The target was a beta-ketoacyl synthase N-terminal domain-containing protein from Cytophagales.

Target sequence: MATNTLVIVTGYGSITPKPWRKAYLNSSEENASQRFIKEHPGVRDTSVVSISFDDEFSIGARGEISTN

Starting antibody Fv, numbered sequentially along its heavy (H:) and light (L:) chains: VH: EVQLLESGGGLVQPGGSLRLSCAASGFTGDDYNLSWVRQAPGKGLEWVSSIYVEFGAKYYADSVKGRFTISRDNSKNTLYLQMNSLRAEDTAVYYCARFVFGYSVPADSLVVWGQGTTVTVSS VL: QAVLTQPASLSASPGASASLTCTLRSGVSVGGYKLYWYQQKPGSPPQYLLRYDINNEKQQGSGVPSRFSGSKDASANAGILLISGLQSEDEADYYCMIQHSSRYVFGGGTKLTVL

Predicted starting complex, target first:
């Protein structure tokens, strides 16, 4: 089974109290972060995480992501 | 204010195991990660492992991958580092650190370091 | 090929300025990273000094004197920590750090001696 990677970048800006967030499929964390920064001029900080999965993942009631 | 206190260090033989703990207090609702950073005697700082509040994502330095496991309890008050198959080169002071994401937080909260706990791996 | 390179030592006189460099390797552009600086005195944990974010804005740690500043130098692909009006208490080891992807990377550190 081929492994997939969900790369999630969260952005933080001075006027946005809630983070902006975007997921990229099978991207490197570096490429996803660079793309996010270009797409959001003015972003002040980012976080990036990767989640590996085969073909599905679950999203819990509090937004947590889990894989089998 | 946010404070971090490490414990669990000690003297152990090569191939042995130790579990480090980091008690945290004063947490806020910010996005952050908790990290272990070590420093061998007379050497620089080396990142070991991080666990991100976001999705519980875990990362390890290549030098410890497969031997160390980072975790935290469900209450989010204690960070752990389970260290197995210890080697002489794992000898270091181990610091717990919190790295906050964002720019509008008070700057003194962006990075918090603990006091460190010493691990010695020796025959 | 260390991601961050710092000179091992630097000396400067009291009252002078010290410029501590943190050079990123080719292919890792300083402009795309938040750059952290830490001070460490013997027997103590590191202390957060300041950060320059992606927008090159500074977030100074509480209690860190304003004489600690710096910049990002895109032409040298480096971060700069500038300490003006050097005092004997500034004698310490100084580390830079970036978050590269989801990993933290430290420079090797610079020992600053105030003569």
């Amino acid at each position: 089974m081929a492994t997939n990677t969900l790369v999630i970048v969260t952005g933080y800006g001075s006027i946005t109290p809630k983070p902006w967030r975007k997921a990229y499929l099978n991207s490197s964390e570096e490429n996803a972060s660079q793309r996010f920064i270009k797409e959001h001029p003015g972003v002040r900080d980012t976080s990036v995480v990767s989640i590996s999965f085969d073909d599905e993942f679950s999203i819990g009631a509090r937004g947590e992501i889990s894989t089998n | 204010e946010v404070q971090l206190l490490e414990s669990g260090g000690g003297l152990v033989q090569p191939g042995g195991s130790l579990r480090l703990s980091c008690a945290a207090s004063g947490f806020t609702g910010d996005d952050y990660n908790l990290s272990w950073v070590r420093q061998a005697p007379g050497k620089g700082l080396e990142w070991v492992s991080s666990i991100y509040v976001e999705f519980g994502a875990k990362y390890y330095a290549d030098s410890v991958k497969g031997r160390f496991t980072i975790s935290r309890d469900n209450s989010k008050n204690t960070l752990y580092l389970q260290m197995n198959s210890l080697r002489a080169e794992d000898t270091a002071v181990y610091y717990c650190a919190r790295f906050v994401f964002g720019y509008s937080v008070p700057a003194d909260s962006l990075v918090v370091w603990g006091q460190g706990t010493t691990v010695t791996v020796s025959s | 090929q260390a991601v961050l390179t710092q000179p091992a030592s630097l000396s400067a006189s009291p009252g002078a300025s010290a410029s501590l460099t943190c050079t990123l390797r080719s292919g890792v552009s300083v402009g795309g990273y938040k750059l952290y600086w830490y001070q460490q005195k013997p027997g103590s944990p590191p202390q957060y000094l300041l950060r320059y974010d992606i927008n090159n804005e500074k977030q100074q740690g509480s209690g860190v004197p304003s004489r600690f500043s710096g910049s990002k130098d895109a032409s040298a692909n480096a971060g700069i920590l500038l300490i003006s009006g050097l005092q004997s208490e500034d004698e310490a080891d100084y580390y830079c750090m970036i978050q590269h992807s989801s990993r933290y990377v430290f420079g090797g550190g610079t020992k600053l001696t105030v003569l």

All structures and binding outcomes here were computed, and none was measured.

The first trial, L:S101I, replaced a CDR-L3 serine that only grazed target Glu29 and Glu30. With this substitution, binding was predicted to stay about the same. The isoleucine rested against target Glu29, but H:Glu54 lost its hydrogen bond to target Thr10, so small gains and losses may have cancelled. The starting design remained the baseline.

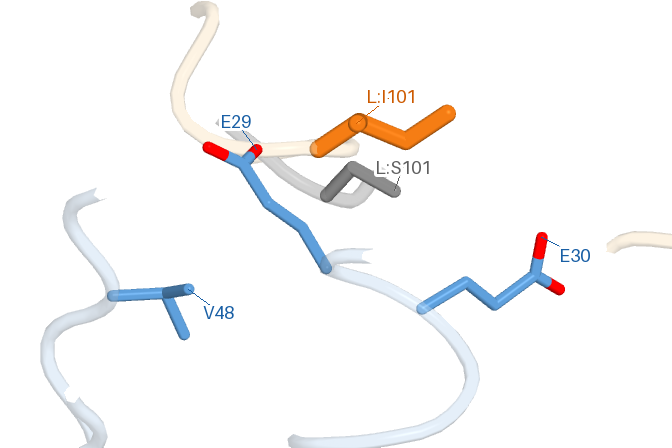
L:S101I beside target Glu29, Glu30 and Val48, with the old side chain gray, the new one orange and target residues blue. Throughout, dashed lines are the polar contacts of just the one model drawn; some don't hold up in repeat predictions, and the text doesn't count them.

Trial 2, H:S104D, changed a CDR-H3 serine with no persistent target contact. It was predicted to benefit binding and entered the baseline. The aspartate made no lasting contact either, so direct interactions did not explain the gain. Elsewhere, L:Tyr33 met target Glu30, and L:Ser102 bonded to the backbone of target Ser50.

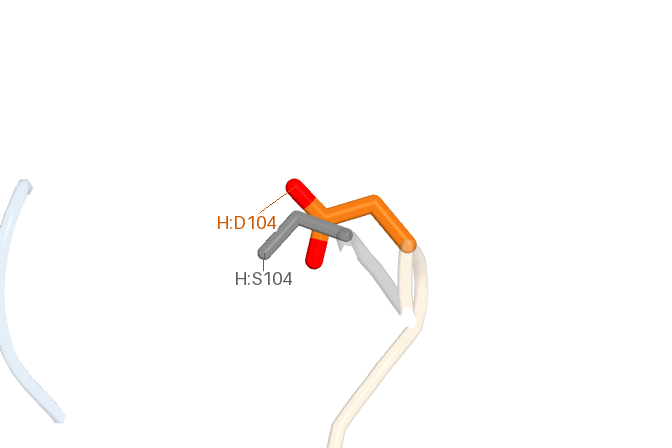
H:S104D, with no target residue near enough to draw.

Trial 3, H:Y52F+H:F55L+H:F101R, altered three aromatics. In CDR-H2, H:Tyr52 touched target Val49, while H:Phe55 covered target Ile8, Arg21, Val49 and Ile65. In CDR-H3, H:Phe101 lay against target Tyr12 and Ser47. The prediction classed the mutant as affinity-neutral, leaving the baseline unchanged. H:Phe52 preserved its packing, the leucine covered less, and the arginine moved to target Asp45 and Arg44, where attraction and repulsion may have offset each other.

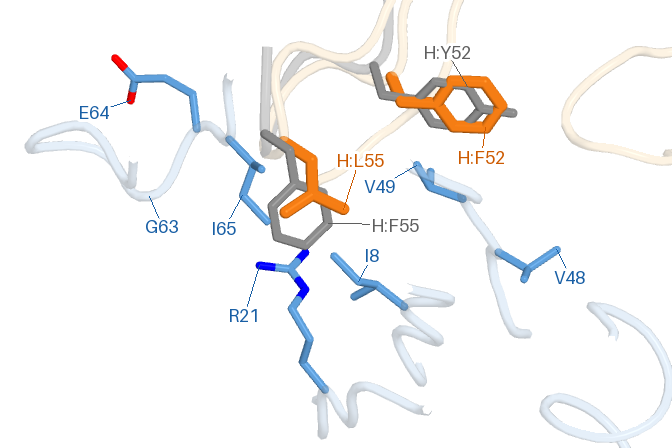
H:Y52F+H:F55L among target Ile8, Arg21, Val49 and Ile65.

Trial 4 was H:E54Y+H:G102V+L:S102N. H:Glu54 had formed a salt bridge with target Arg21, the H:Gly102 backbone had bonded to target Asp45, and L:Ser102 to target Glu29 and Ser50. The variant behaved as a poorer binder in the model and was dropped. The tyrosine lay against target Arg21 and Arg62, the valine met target Tyr12, and the asparagine held only Glu29. The added packing apparently could not replace the lost salt bridge and backbone hydrogen bonds.

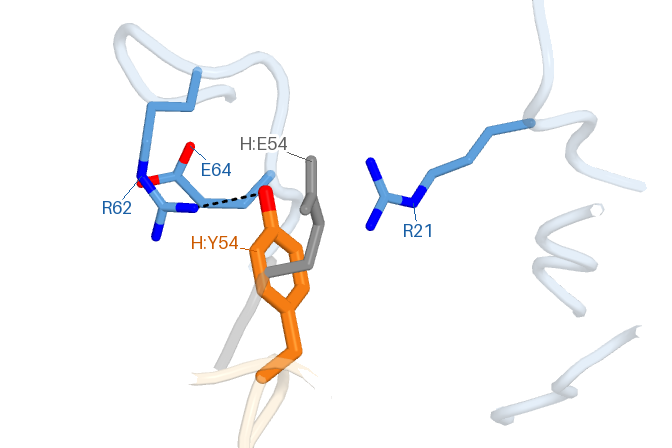
H:E54Y near target Arg21, Arg62 and Glu64.

Trial 5, H:Y59M+L:Q99M, replaced CDR-H2 and CDR-L3 side chains that hydrogen-bonded to the target backbone at Ser50 and Val48, respectively. It showed a computed loss in affinity, so the baseline stood. H:Met59 made no stable contact, and L:Met99 merely brushed target Glu29 and Val48. Methionine lacks the hydroxyl or amide that had engaged this strand, a likely reason for the loss.

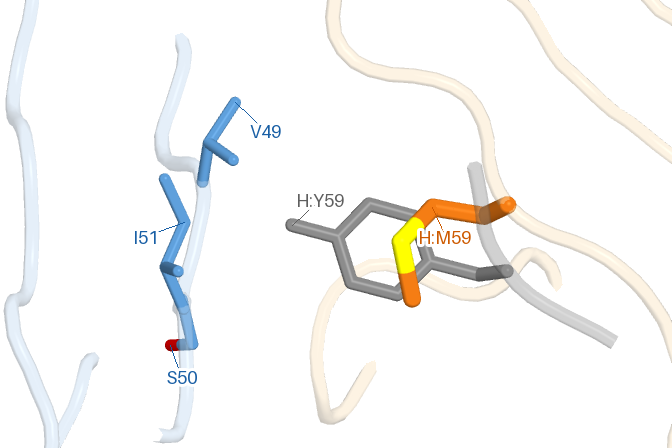
H:Y59M beside target Val49, Ser50 and Ile51.

Trial 6 was H:A57L+L:K34Q. H:Ala57 in CDR-H2 had scarcely reached target Val49, while L:Lys34 in CDR-L1 had paired with target Asp45 and bonded to the Thr46 backbone. The prediction was an improvement, and both substitutions were kept. The leucine reached target Val49, Ile51 and Ile65, plausibly covering a hydrophobic patch that alanine had left open. The glutamine hydrogen-bonded to both of the lysine's partners, and L:Asp53 gained a salt bridge with target Arg44. Either substitution could have driven the gain.

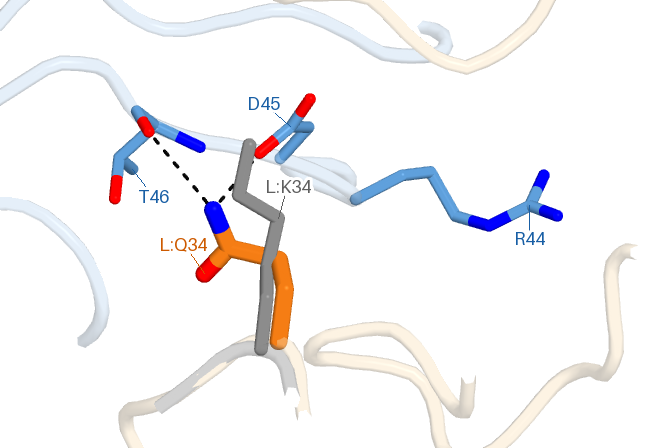
L:K34Q near target Arg44, Asp45 and Thr46, with the old binder overlaid on the new pose.

In trial 7, H:Y52N+H:K58P+H:V100Y, the original tyrosine touched target Val49, the lysine had no regular partner, and the valine skimmed target Asp45. With these substitutions, binding was expected to weaken, and they were discarded. H:Asn52 still met Val49, while the other two formed no lasting contacts. L:Ser102 lost a bond to target Ser50, but the contacts explained little; removing a ring or inserting proline may have unsettled CDR-H2.

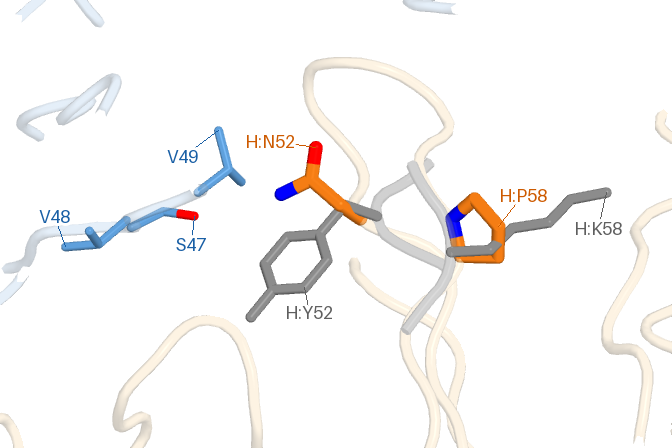
H:Y52N+H:K58P alongside target Ser47, Val48 and Val49.

Trial 8 combined H:Y59T+H:Y103N+L:Q34N. H:Tyr59 had held the target's Ser50 backbone, H:Tyr103 had lain across target Tyr12, Gly13 and Arg44, and L:Gln34 had bonded to target Asp45 and Thr46. The set was predicted to be strongly detrimental and was rejected. The threonine lost contact, H:Asn103 kept only Gly13, and L:Asn34 hardly reached its partners. The shorter side chains probably could not span the gaps.

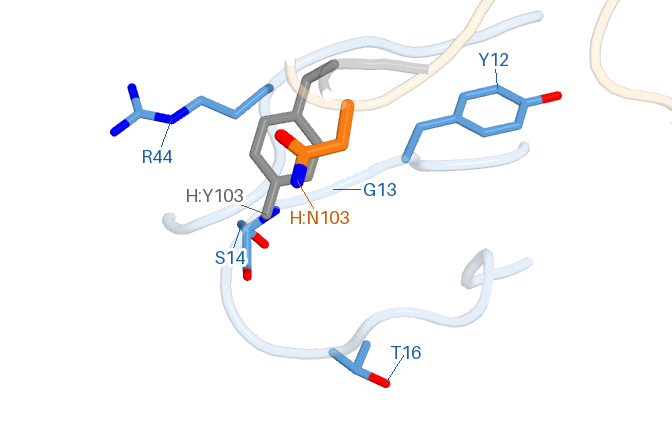
H:Y103N near target Tyr12, Gly13, Ser14 and Arg44.

Trial 9, H:Y59R+H:G102A+L:S101F, changed residues whose hydrogen bonds involved backbone atoms, linking them to target Ser50, Asp45 and Glu29, respectively. The prediction classed it as sharply affinity-reducing, and the baseline held. The complex could not be modelled reliably, so no new contacts were available to explain the result.

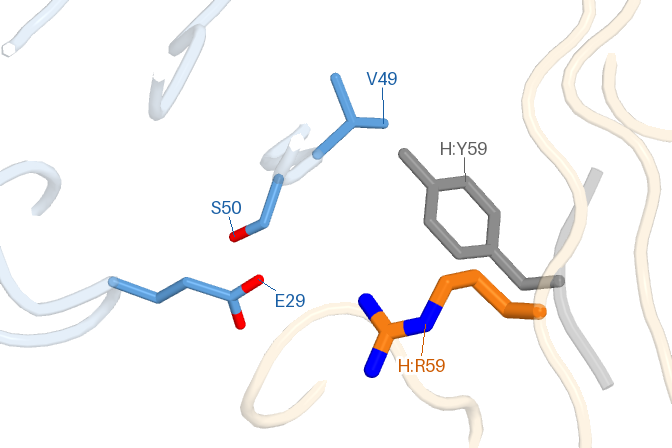
H:Y59R with target Glu29, Val49 and Ser50.

Trial 10, H:F55Y+H:F101Q, replaced the phenylalanine on target Ile8, Arg21, Val49 and Ile65 and the one on target Tyr12 and Ser47. The modelled variant behaved as a weaker binder and was set aside. The tyrosine no longer packed against Arg21 or Val49, perhaps because its hydroxyl fitted poorly in a largely nonpolar site. The glutamine kept both partners and bonded to Ser47, but H:Gly102 lost its bond to target Asp45.

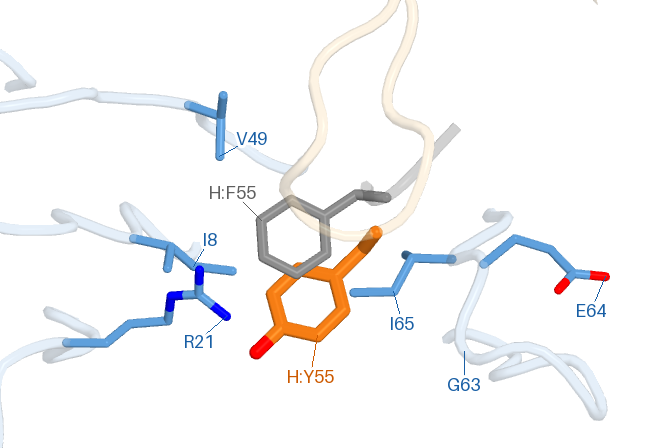
H:F55Y among target Ile8, Arg21, Val49 and Ile65.

Trial 11 was H:Y103R+L:G32V+L:Y33K. H:Tyr103 had covered target Tyr12, Gly13 and Arg44. In CDR-L1, L:Gly32 had grazed target Ile37, and L:Tyr33 had bonded to target Glu30. The variant showed a computed gain in affinity and became the baseline. The arginine bonded to the backbone of target Ser14, although it sat near the like-charged Arg44. The valine settled against Ser33, Gln34 and Ile37 on the target helix, and the lysine formed a salt bridge with target Glu29, which L:Ser102 released. Closer shape and charge matching along the helix probably helped, though no substitution was tested alone.

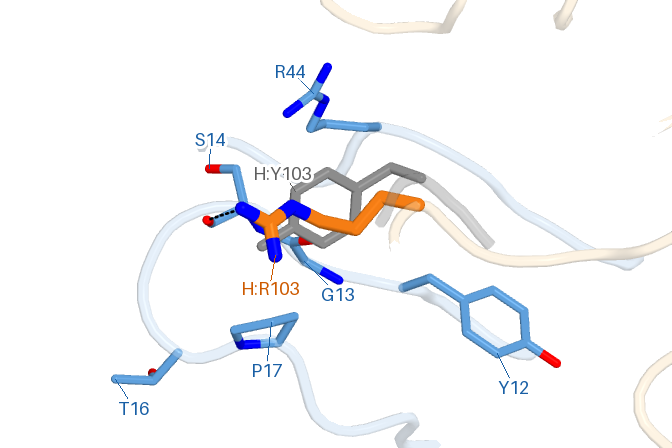
H:Y103R near target Tyr12, Gly13, Ser14 and Arg44.

Trial 12 was L:N55V+L:Q99H+L:H100K. L:Gln99 had bonded to the backbone of target Val48, whereas L:Asn55 only brushed target Val43 and Arg44, and L:His100 target Glu29. The prediction was impaired binding, so nothing was carried forward. The valine met target Gly42 and Arg44, and the lysine stayed peripheral. L:His99 touched Val48 without the hydrogen bond, a plausible cost that echoed the earlier methionine.

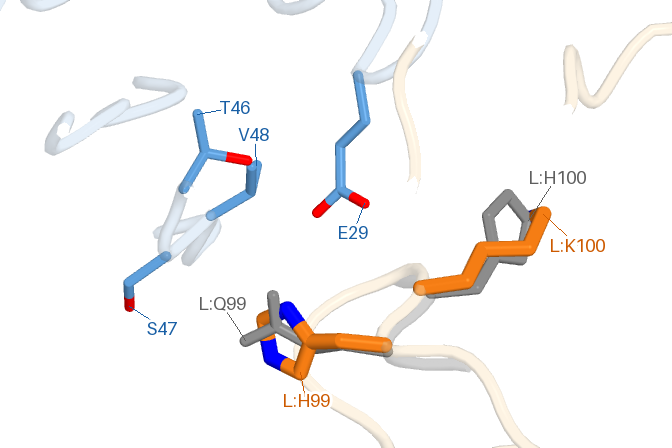
L:Q99H+L:H100K beside target Glu29, Thr46, Ser47 and Val48.

Trial 13, H:Y59L, changed only the tyrosine bonded to the target's Ser50 backbone. With leucine there, binding was predicted to weaken, and the baseline stayed. The leucine found no stable partner, and L:Gln34 lost bonds to target Asp45 and Thr46. This isolated the tyrosine's value, which probably lay in its reach and its hydroxyl.

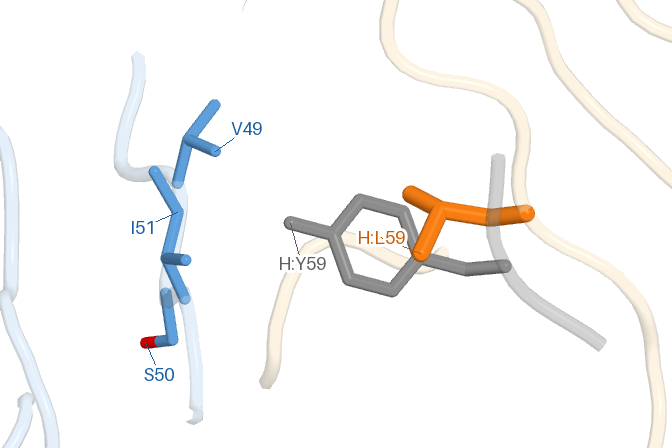
H:Y59L beside target Val49, Ser50 and Ile51.

Trial 14, H:Y59P+L:I54D, replaced that same tyrosine and a CDR-L2 isoleucine nestled among target Ile37, Arg44, Asp45 and Thr46. The pair was predicted to be highly detrimental and was not kept. Neither new residue maintained contact with the target. Beyond the loss of the tyrosine, aspartate probably sacrificed nonpolar packing and brought a repelling charge toward target Asp45.

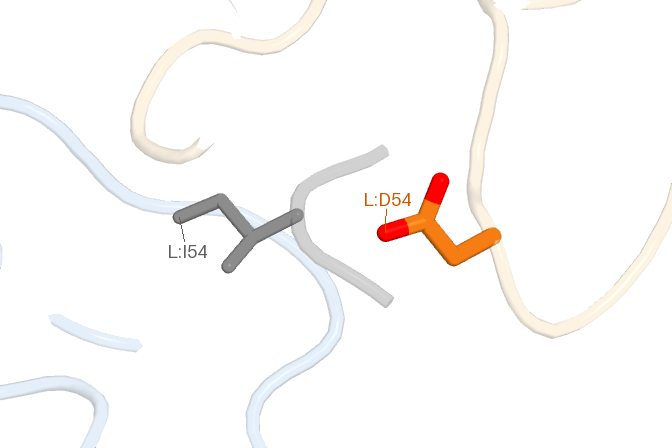
L:I54D, with the old binder overlaid on the new pose and no target residue near enough to draw.

Trial 15, H:L57A+H:R103Y, restored two starting residues. The leucine had covered target Val49, Ile51 and Ile65, and the arginine had engaged target Ser14 and Arg44. The prediction classed the mutant as strongly affinity-reducing, and it was dropped. The alanine scarcely reached Val49, the tyrosine resumed its earlier contacts, and L:Lys33 lost its salt bridge to target Glu29. Uncovering the hydrophobic patch probably contributed, but the two reversions were not separated.

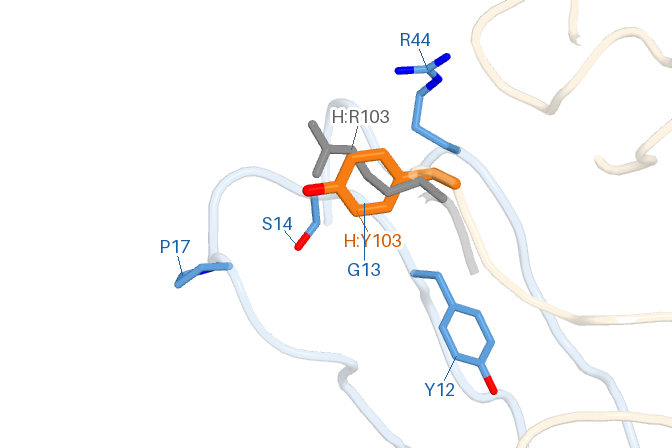
H:R103Y near target Tyr12, Gly13, Ser14 and Arg44.

The best design came from trial 11 and carried H:A57L+H:Y103R+H:S104D+L:G32V+L:Y33K+L:K34Q. It was predicted to bind far better than the start, with a confidently modelled interface.

Final sequence: VH: EVQLLESGGGLVQPGGSLRLSCAASGFTGDDYNLSWVRQAPGKGLEWVSSIYVEFGLKYYADSVKGRFTISRDNSKNTLYLQMNSLRAEDTAVYYCARFVFGRDVPADSLVVWGQGTTVTVSS VL: QAVLTQPASLSASPGASASLTCTLRSGVSVGVKQLYWYQQKPGSPPQYLLRYDINNEKQQGSGVPSRFSGSKDASANAGILLISGLQSEDEADYYCMIQHSSRYVFGGGTKLTVL

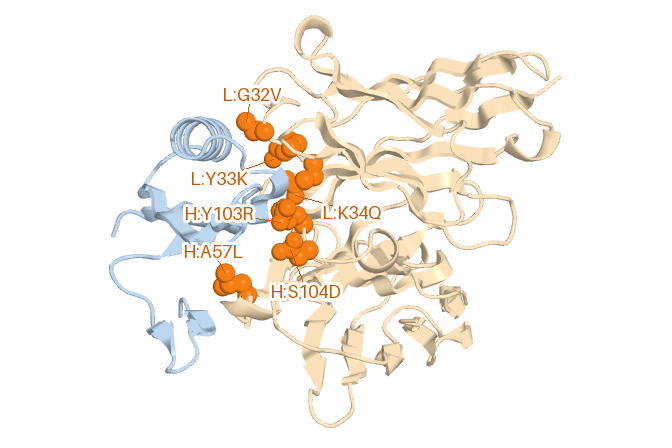
The final complex, with the target pale blue, the binder pale orange and side chains that differ from the start as orange spheres.

Overall, the predictions favored nonpolar cover for target Ile8, Val49, Ile51 and Ile65 from H:Phe55 and H:Leu57, and for target Ile37 from L:Val32 and L:Ile54. They favored polar side chains long enough to reach the target backbone: H:Tyr59 at Ser50, L:Gln99 at Val48, L:Gln34 at Thr46 and H:Arg103 at Ser14. The preferred design also matched charges, setting H:Glu54 against target Arg21, L:Lys33 against Glu29, L:Arg51 against Asp45, and L:Asp53 and L:Glu57 against Arg44. H:Asp104 helped for no evident reason.

The predictions argued against replacing H:Tyr59 and, less certainly because those substitutions came in groups, against shrinking H:Leu57, putting an acid in place of L:Ile54, enlarging H:Gly102 or giving up the backbone bond made by L:Gln99.